The site posed a mixed chemical problem: exposed aromatic and proline rings lay close to several arginines, so a binder had to accommodate both greasy surface and positive charge. The target was an HTH araC/xylS-type domain-containing protein from Bacillales, and the starting design was a 94-residue minibinder. All structures and binding outcomes here came from computation, and none was measured.

Target: MNEIDQLAGRLPESLTVTVTHAQLRSGFPGWNRTELAPSFNRLYFIAEGEGSVIINGETYYPRPGQLMIMPAGSSQTTFTNPENPYTRYFCHFDAQVGEWPLFHASSKLYISDAGNPEEVQATFEELIHQFQSGGPFAGLRMQACLLNLLACCLEEGGYHDYLKDYMQFTERNKLNDVLRYIQEHLHEPIEIETLADLVHLHPNYFIPYFKKIMGVTPMHYVQRKRMEEAKRLLTYTDDSIADIADRLGMQLAHFSRQFKSHAGISPTAYRACTR

Starting binder: MELTPEQEKLFEEQGVVLDGFVNWLLKKSKKMSVEDAAKEFLDRYYEEQEEEISEEDKKEKKKKISAGLRALKEDPSPENRRNLKITILLQVYT

Modelled complex:
């Protein structure tokens, strides 16, 4: 029995995805930029044009009919030919398997042929439509589109080797101790020095290392986990909003602002909607 | 209006891209006003850079780019084309 095929079949059990932006760009001569380690993944479908991208020091030449993933935390430099510029469908997204990003900066799965380019383009068109329309079920429809596109990338991009490396990387990574510590100590102050000590690094080396692997800084990760815990407490307990903020080590006003930024609505409104 | 040595180097290095921007603006201005074309260029440029710009700064940049585009449309000389390329460089590369 192939353990990698088992992992692929079980992705739906623990995979969570979120689309944060989606668009079509065509006919513009400028896509010449350098970006250091964005905190989100980028997925592109190339419909027309030519250019190049440099991802973590390696140069690629995406062609029409190809899908491209630029993982969070990767160094990215993009070029387009001004006389034949890229037409590209794209989205910004997060994808997690449990606590680990599905794509990380050392991933080698950047570019794959779209097995059925017409289907991929139609899926992106639906994704973009849902992002722009803003209907109440747009989030679900966008997730469905993204999951379809990610399956296309994995199927065409040699998913067996990718998932094998992913599994070995995540199971043996020393950051597992850091992630466990954060989860166990959400309700109290967390010091960067304490986290760095768990992996025997100075903080100046730990922060970039954590971001390269996890896609975000350690303190942004802690804040995200606290907001996720806040959602759980709002849904499953009768604790007051003030008590929840206190349990998460935050003053009420700060908590309310951070929660609204994270969830899009106030803590009180969130509780009302999820009960 | 003189370019600094750094700006002159950038102008030479970005010549093909700047020509692309001029051609894009000329094409747009066949279907809309020079002001609307300049606005759409700035919107697209800053969206492609994933960079925010204040409405005040965008309004000022739009005014300068549209003036250069108008001059080029009225007199398609190499000098007016070069002037628009320099204007674009100064407004979006600095």
């Amino acid at each position: 029995m192939n353990e990698i095929d088992q992992l692929a079949g079980r992705l739906p059990e623990s995979l969570t995805v979120t689309v944060t932006h989606a668009q079509l760009r065509s006919g513009f001569p400028g896509w010449n930029r350098t970006e250091l380690a964005p905190s989100f993944n980028r997925l592109y479908f190339i419909a027309e044009g030519e250019g190049s991208v440099i991802i973590n020091g390696e140069t690629y030449y995406p062609r029409p009919g190809q899908l491209m993933i630029m993982p969070a935390g990767s160094s990215q430099t993009t070029f387009t030919n001004p006389e034949n510029p890229y037409t590209r469908y794209f989205c910004h997204f997060d994808a997690q398997v449990g606590e680990w990003p599905l794509f990380h900066a050392s991933s080698k799965l950047y570019i794959s042929d779209a097995g059925n380019p017409e289907e991929v383009q139609a899926t992106f068109e639906e994704l973009i439509h849902q992002f722009q329309s803003g209907g109440p079920f747009a989030g679900l429809r966008m997730q469905a589109c993204l999951l379809n596109l990610l399956a296309c990338c994995l199927e065409e991009g040699g998913y067996h080797d990718y998932l094998k490396d992913y599994m070995q990387f995540t199971e043996r990574n020393k950051l597992n101790d850091v992630l466990r510590y954060i989860q166990e100590h959400l309700h109290e102050p967390i010091e960067i020095e304490t986290l760095a000590d768990l992996v025997h690094l100075h903080p100046n080396y730990f922060i970039p290392y954590f971001k390269k692997i996890m896609g975000v800084t350690p303190m942004h990760y802690v804040q995200r986990k606290r907001m996720e815990e806040a959602k759980r407490l709002l849904t499953y307990t009768d604790d007051s909003i003030a008590d929840i903020a206190d349990r998460l080590g935050m003053q009420l006003a700060h908590f309310s602002r951070q929660f609204k930024s994270h969830a899009g609505i106030s803590p009180t409104a969130y509780r009302a909607c999820t009960r | 209006m003189e370019l600094t040595p750094e700006q002159e180097k950038l102008f030479e290095e970005q010549g093909v891209v700047l020509d692309g921007f001029v051609n894009w603006l000329l094409k747009k201005s066949k279907k809309m006003s020079v002001e609307d074309a300049a606005k759409e260029f700035l919107d697209r440029y800053y969206e492609e850079q994933e960079e925010e710009i204040s409405e005040e700064d965008k309004k000022e940049k739009k005014k300068k780019i549209s003036a250069g585009l108008r001059a080029l449309k009225e007199d398609p000389s190499p000098e007016n084309r070069r002037n628009l390329k320099i204007t674009i460089l100064l407004q979006v590369y600095t």

Mutations always refer to the binder. Each round was built on, and compared with, the current lead, the best design up to that point.

## Round 1: G20D and E47Q

G20, in the binder's first helix, grazed target P29 and P82, while E47, in the second, formed a salt bridge with target R25. The model output was severely impaired binding. No reliable pose emerged, and both mutations were dropped. Placing a charge beside prolines or losing the bridge could have been responsible.

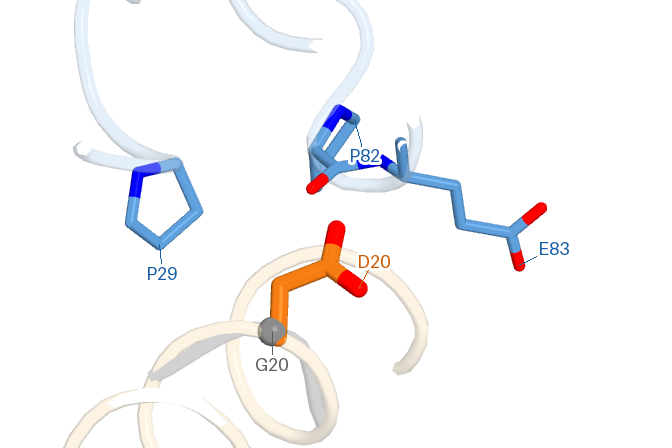
G20D overlaid on the earlier pose near target P29, P82 and E83, with the old side chain gray, the new one orange and target residues blue. Throughout, dashed lines are the polar contacts of just the one model drawn; only those that persist from model to model count as bonds in the text.

## Round 2: V17Y and R44T

V17 rested against target P82. R44 touched target F28 and hydrogen-bonded to the target's S26 backbone, but sat near the like charge of target R25. With both mutations applied, predicted binding was enhanced, and this became the current lead. Y17 reached target N32 as well as P82, T44 lay against target R25 and F28, and binder E48 gained a salt bridge to that arginine. Broader packing and relief of repulsion may both have helped.

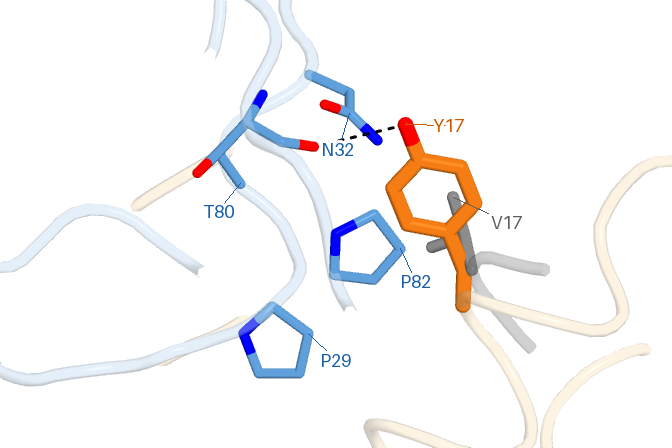
V17Y with target P29, N32, T80 and P82.

## Round 3: F21Q and E47Q

F21 covered target F28, P29 and G30, and E47 paired with target R25. Predicted affinity turned out far lower. The variant had no credible pose and was discarded. Glutamine probably suited the nonpolar patch poorly, although the loss of charge at 47 could also explain this.

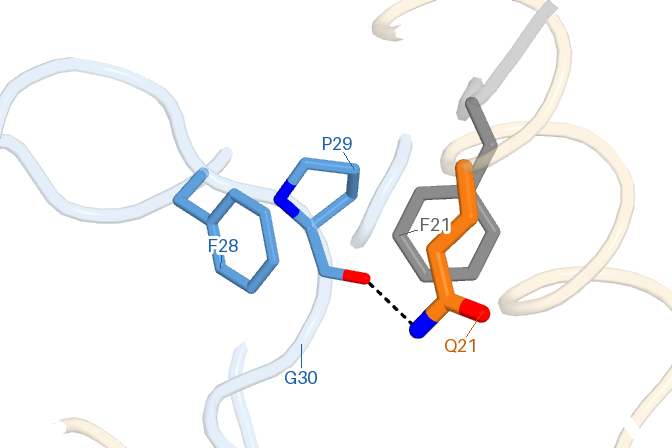
F21Q with target F28, P29 and G30.

## Round 4: V16P and Q49K

V16 touched target P82 and E83, while Q49 made hydrogen bonds with target G30 and R33. The modelled interface was more stable afterwards, and both mutations were carried forward. P16 still met target P82, K49 had no persistent partner, and binder T44 gained a hydrogen bond to target R25. These contacts did not clearly explain the gain.

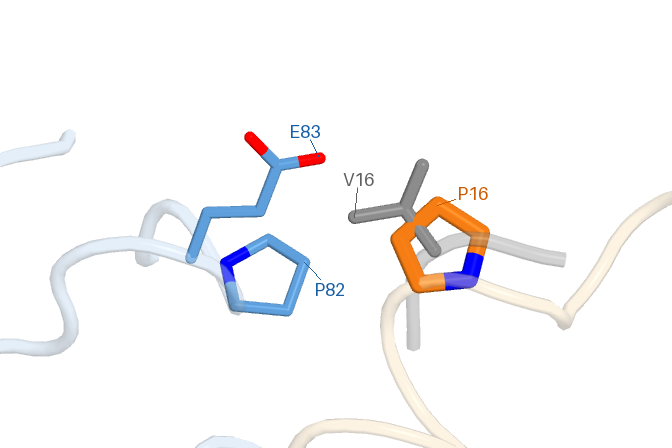
V16P with target P82 and E83.

## Round 5: Y17M and W24I

Y17 hydrogen-bonded to target N32 and leaned on target P82. W24 lay against target F28 and P29 and bonded to the target's S26 backbone. The predicted outcome was a steep decline in binding. No dependable pose remained, and the current lead stood. Both replacements removed a broad ring and a hydrogen-bond donor, either of which may have mattered.

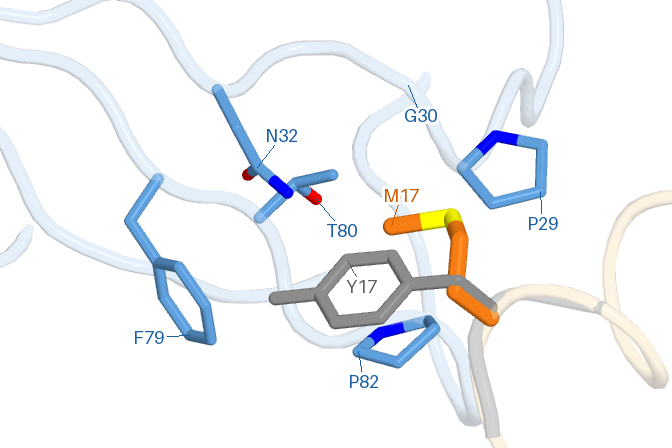
Y17M overlaid on the earlier pose near target P29, G30, N32, F79, T80 and P82.

## Round 6: G20F

G20 made only glancing contact with target P29 and P82. Phenylalanine here weakened predicted affinity and was not kept. The ring reached target G27, P29 and P85, but binder F21 lost target G30, and binder T44 and E48 each lost a hydrogen bond. The added bulk seemingly disturbed its neighbours' fit, outweighing the new contacts.

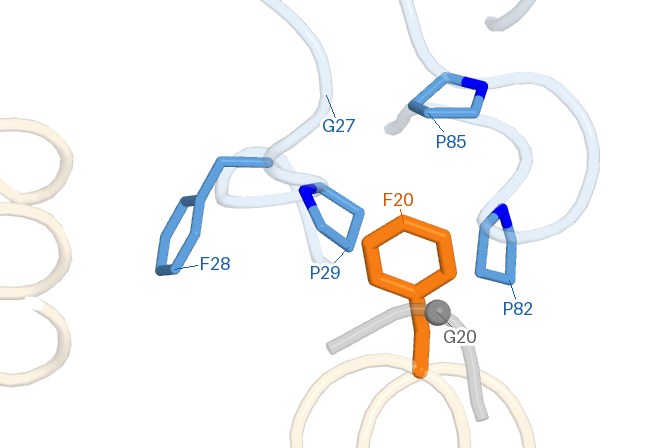
G20F with target G27, F28, P29, P82 and P85.

## Round 7: P16Y

P16 sat against target P82. The model indicated greatly impaired binding for the tyrosine variant, which was set aside. Y16 touched target E83 instead, and binder E50 moved from target L36 to R33. A compact residue may fit better here, but these modest shifts hardly accounted for so large a loss.

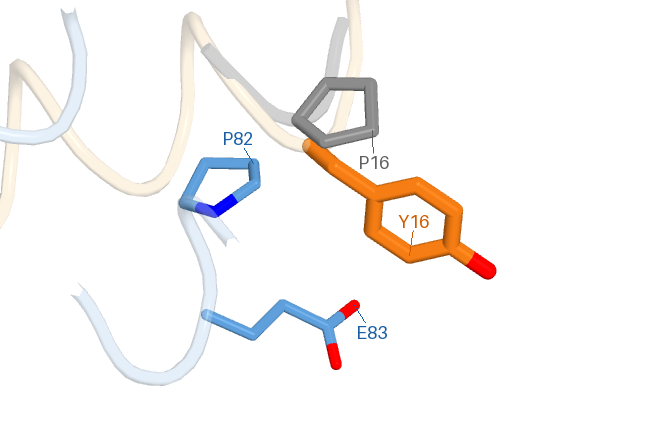
P16Y with target P82 and E83.

## Round 8: G20A and E47K

G20 brushed target P29 and P82, while E47 hydrogen-bonded to target H21 and bridged to target R25. With the pair applied, expected binding was sharply reduced, and neither was retained. A20 nestled against both prolines, but K47 lost the glutamate's partners and only skimmed target R33. Repulsion from target R25 was a plausible cause, though crowding at 20 could not be excluded.

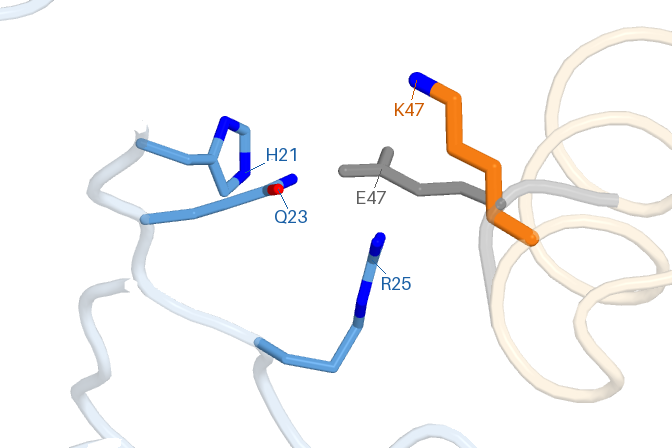
E47K with target H21, Q23 and R25.

## Round 9: F21V and E50I

F21 spanned target F28, P29 and G30. E50, in the loop after the second helix, touched target L36 and formed a salt bridge with target R42. Computed affinity came out essentially unchanged, so the current lead stayed. The pose shifted: V21 kept only target P29, while I50 settled against target L36, P38 and F40. A hydrophobic gain at 50 may have offset a loss at 21.

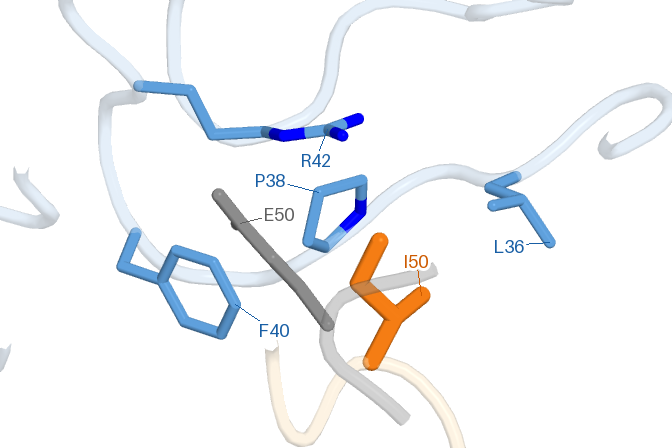
E50I with target L36, P38, F40 and R42, the old binder overlaid on the new pose.

## Round 10: F21N and E48R

F21 lay across target F28 to G30, and E48 formed salt bridges with target R25, R33 and R88. The interface was predicted to be far less stable. The variant found no convincing pose and went no further. It put a positive charge among arginines and a polar group on a greasy patch, both likely liabilities.

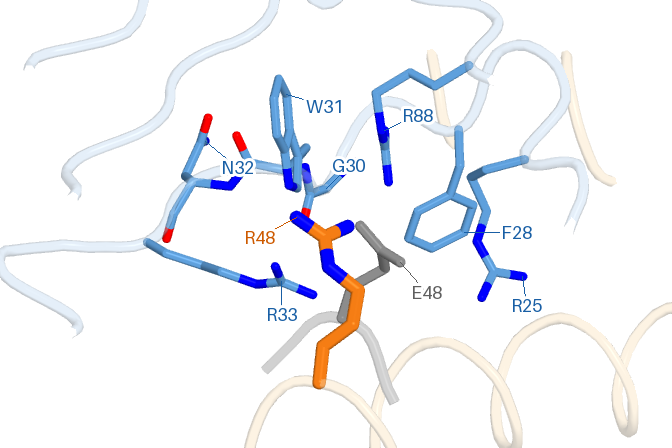
E48R overlaid on the earlier pose near target R25, F28, G30, W31, N32, R33 and R88.

## Round 11: P16D and E47R

P16 contacted target P82, and E47 engaged target H21 and R25. The modelled result was a large decline in binding. Without a trustworthy pose, the pair was dropped. R47 may have repelled target R25, and D16 may have repelled target E83.

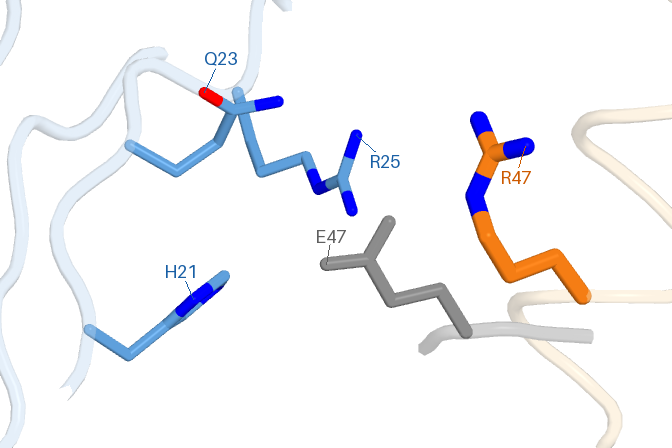
E47R with target H21, Q23 and R25.

## Round 12: E47I and E50T

E47 and E50 formed salt bridges with target R25 and R42, respectively. Mutating them greatly weakened predicted affinity. No pose could be assigned with confidence, and the current lead remained. Both acids were lost, perhaps without enough packing in return.

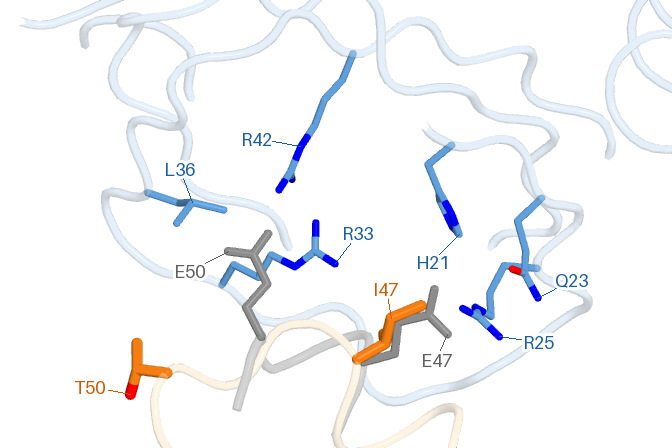
E50T and E47I overlaid on the earlier pose near target H21, Q23, R25, R33, L36 and R42.

## Round 13: E47A and E50D

The same two glutamates, partners of target R25 and R42, were mutated again. The model returned roughly unaltered binding, and the variant was not adopted. A47 only grazed target R25, and D50 only grazed target R33. Neither salt bridge was therefore indispensable, and lost bridges alone could not explain the earlier declines. The contacts left this tolerance unexplained.

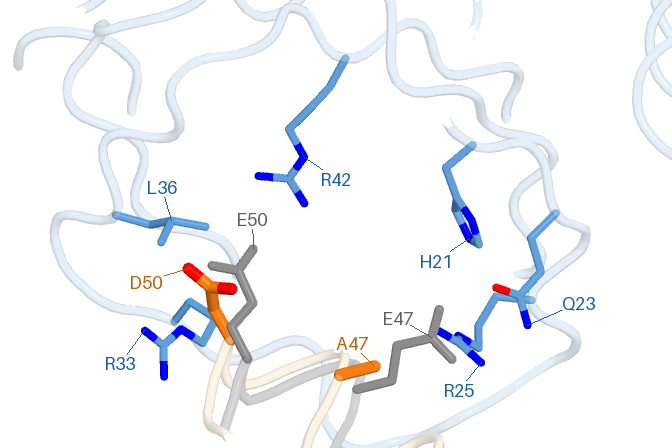
E50D and E47A with target H21, Q23, R25, R33, L36 and R42.

## Round 14: E50L

E50 touched target L36 and paired with target R42. With leucine in its place, predicted binding was enhanced, giving a new current lead. L50 packed against target L36, P38 and F40, as isoleucine had, and binder Q14 and Y17 gained contacts with target R33. Covering this hydrophobic patch was apparently worth more than the salt bridge.

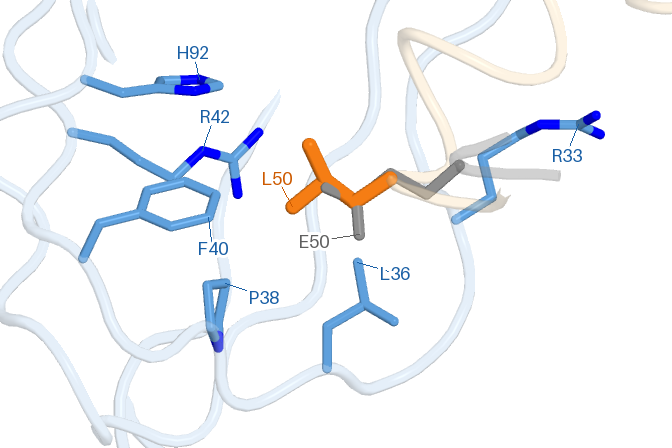
E50L with target R33, L36, P38, F40, R42 and H92.

## Round 15: K49Y and Y93D

By now K49 hydrogen-bonded to target T34 and the target's N32 backbone, while Y93 lay against target R33 and hydrogen-bonded to it. Predicted affinity turned out much lower. The variant lacked a reliable pose and was discarded. Either set of contacts may have mattered, and an acid at 93 did not rescue it.

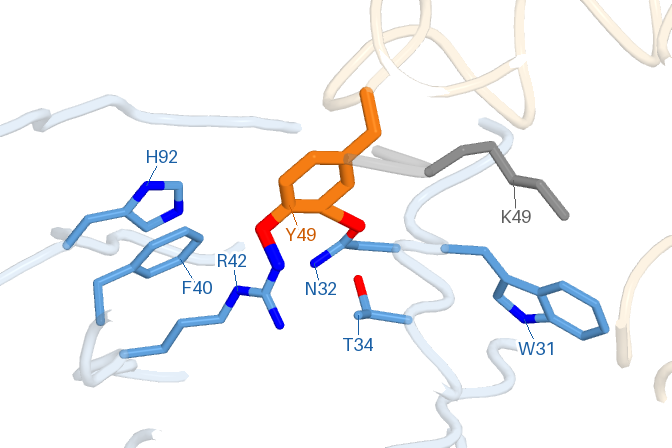
K49Y with target W31, N32, T34, F40, R42 and H92.

## The resulting design

The best design overall came from round 14 and carried V16P, V17Y, R44T, Q49K and E50L. It was predicted to bind far better than the start, with a confidently modelled interface.

Final binder: MELTPEQEKLFEEQGPYLDGFVNWLLKKSKKMSVEDAAKEFLDTYYEEKLEEISEEDKKEKKKKISAGLRALKEDPSPENRRNLKITILLQVYT

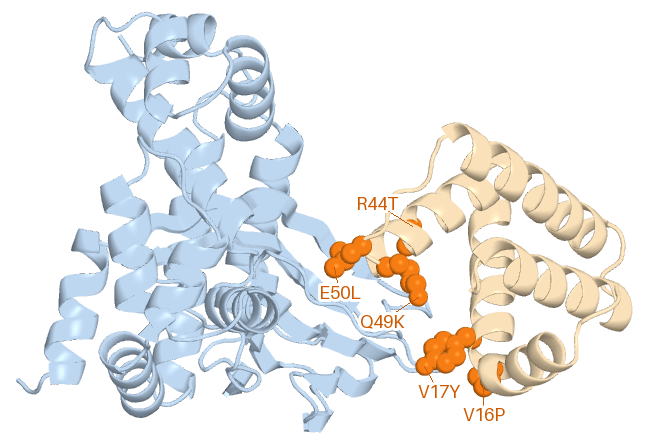
The final complex, with the target pale blue, the binder pale orange and side chains that differ from the start as orange spheres.

## What the target wants

The predictions favored covering two nonpolar patches. Binder aromatics F21, W24, F41 and Y45 gathered around target F28 and neighbouring P29, with Y17 against target P82. Binder L50 covered target L36, P38 and F40, and was the only mutation that improved predicted binding on its own.

Near target R25 and R88, the models favored acidic E48 and neutral T44, with E47 also pairing with target R25, although alanine at 47 was tolerated alongside D50. Binder Q14, K49 and Y93 supplied hydrogen bonds to the target's N32 to T34 loop.

The predictions argued against bulky rings at binder positions 16 and 20. They also disfavored positive charge at 47 or 48 and polar residues at 21, though those were tried only in paired mutations.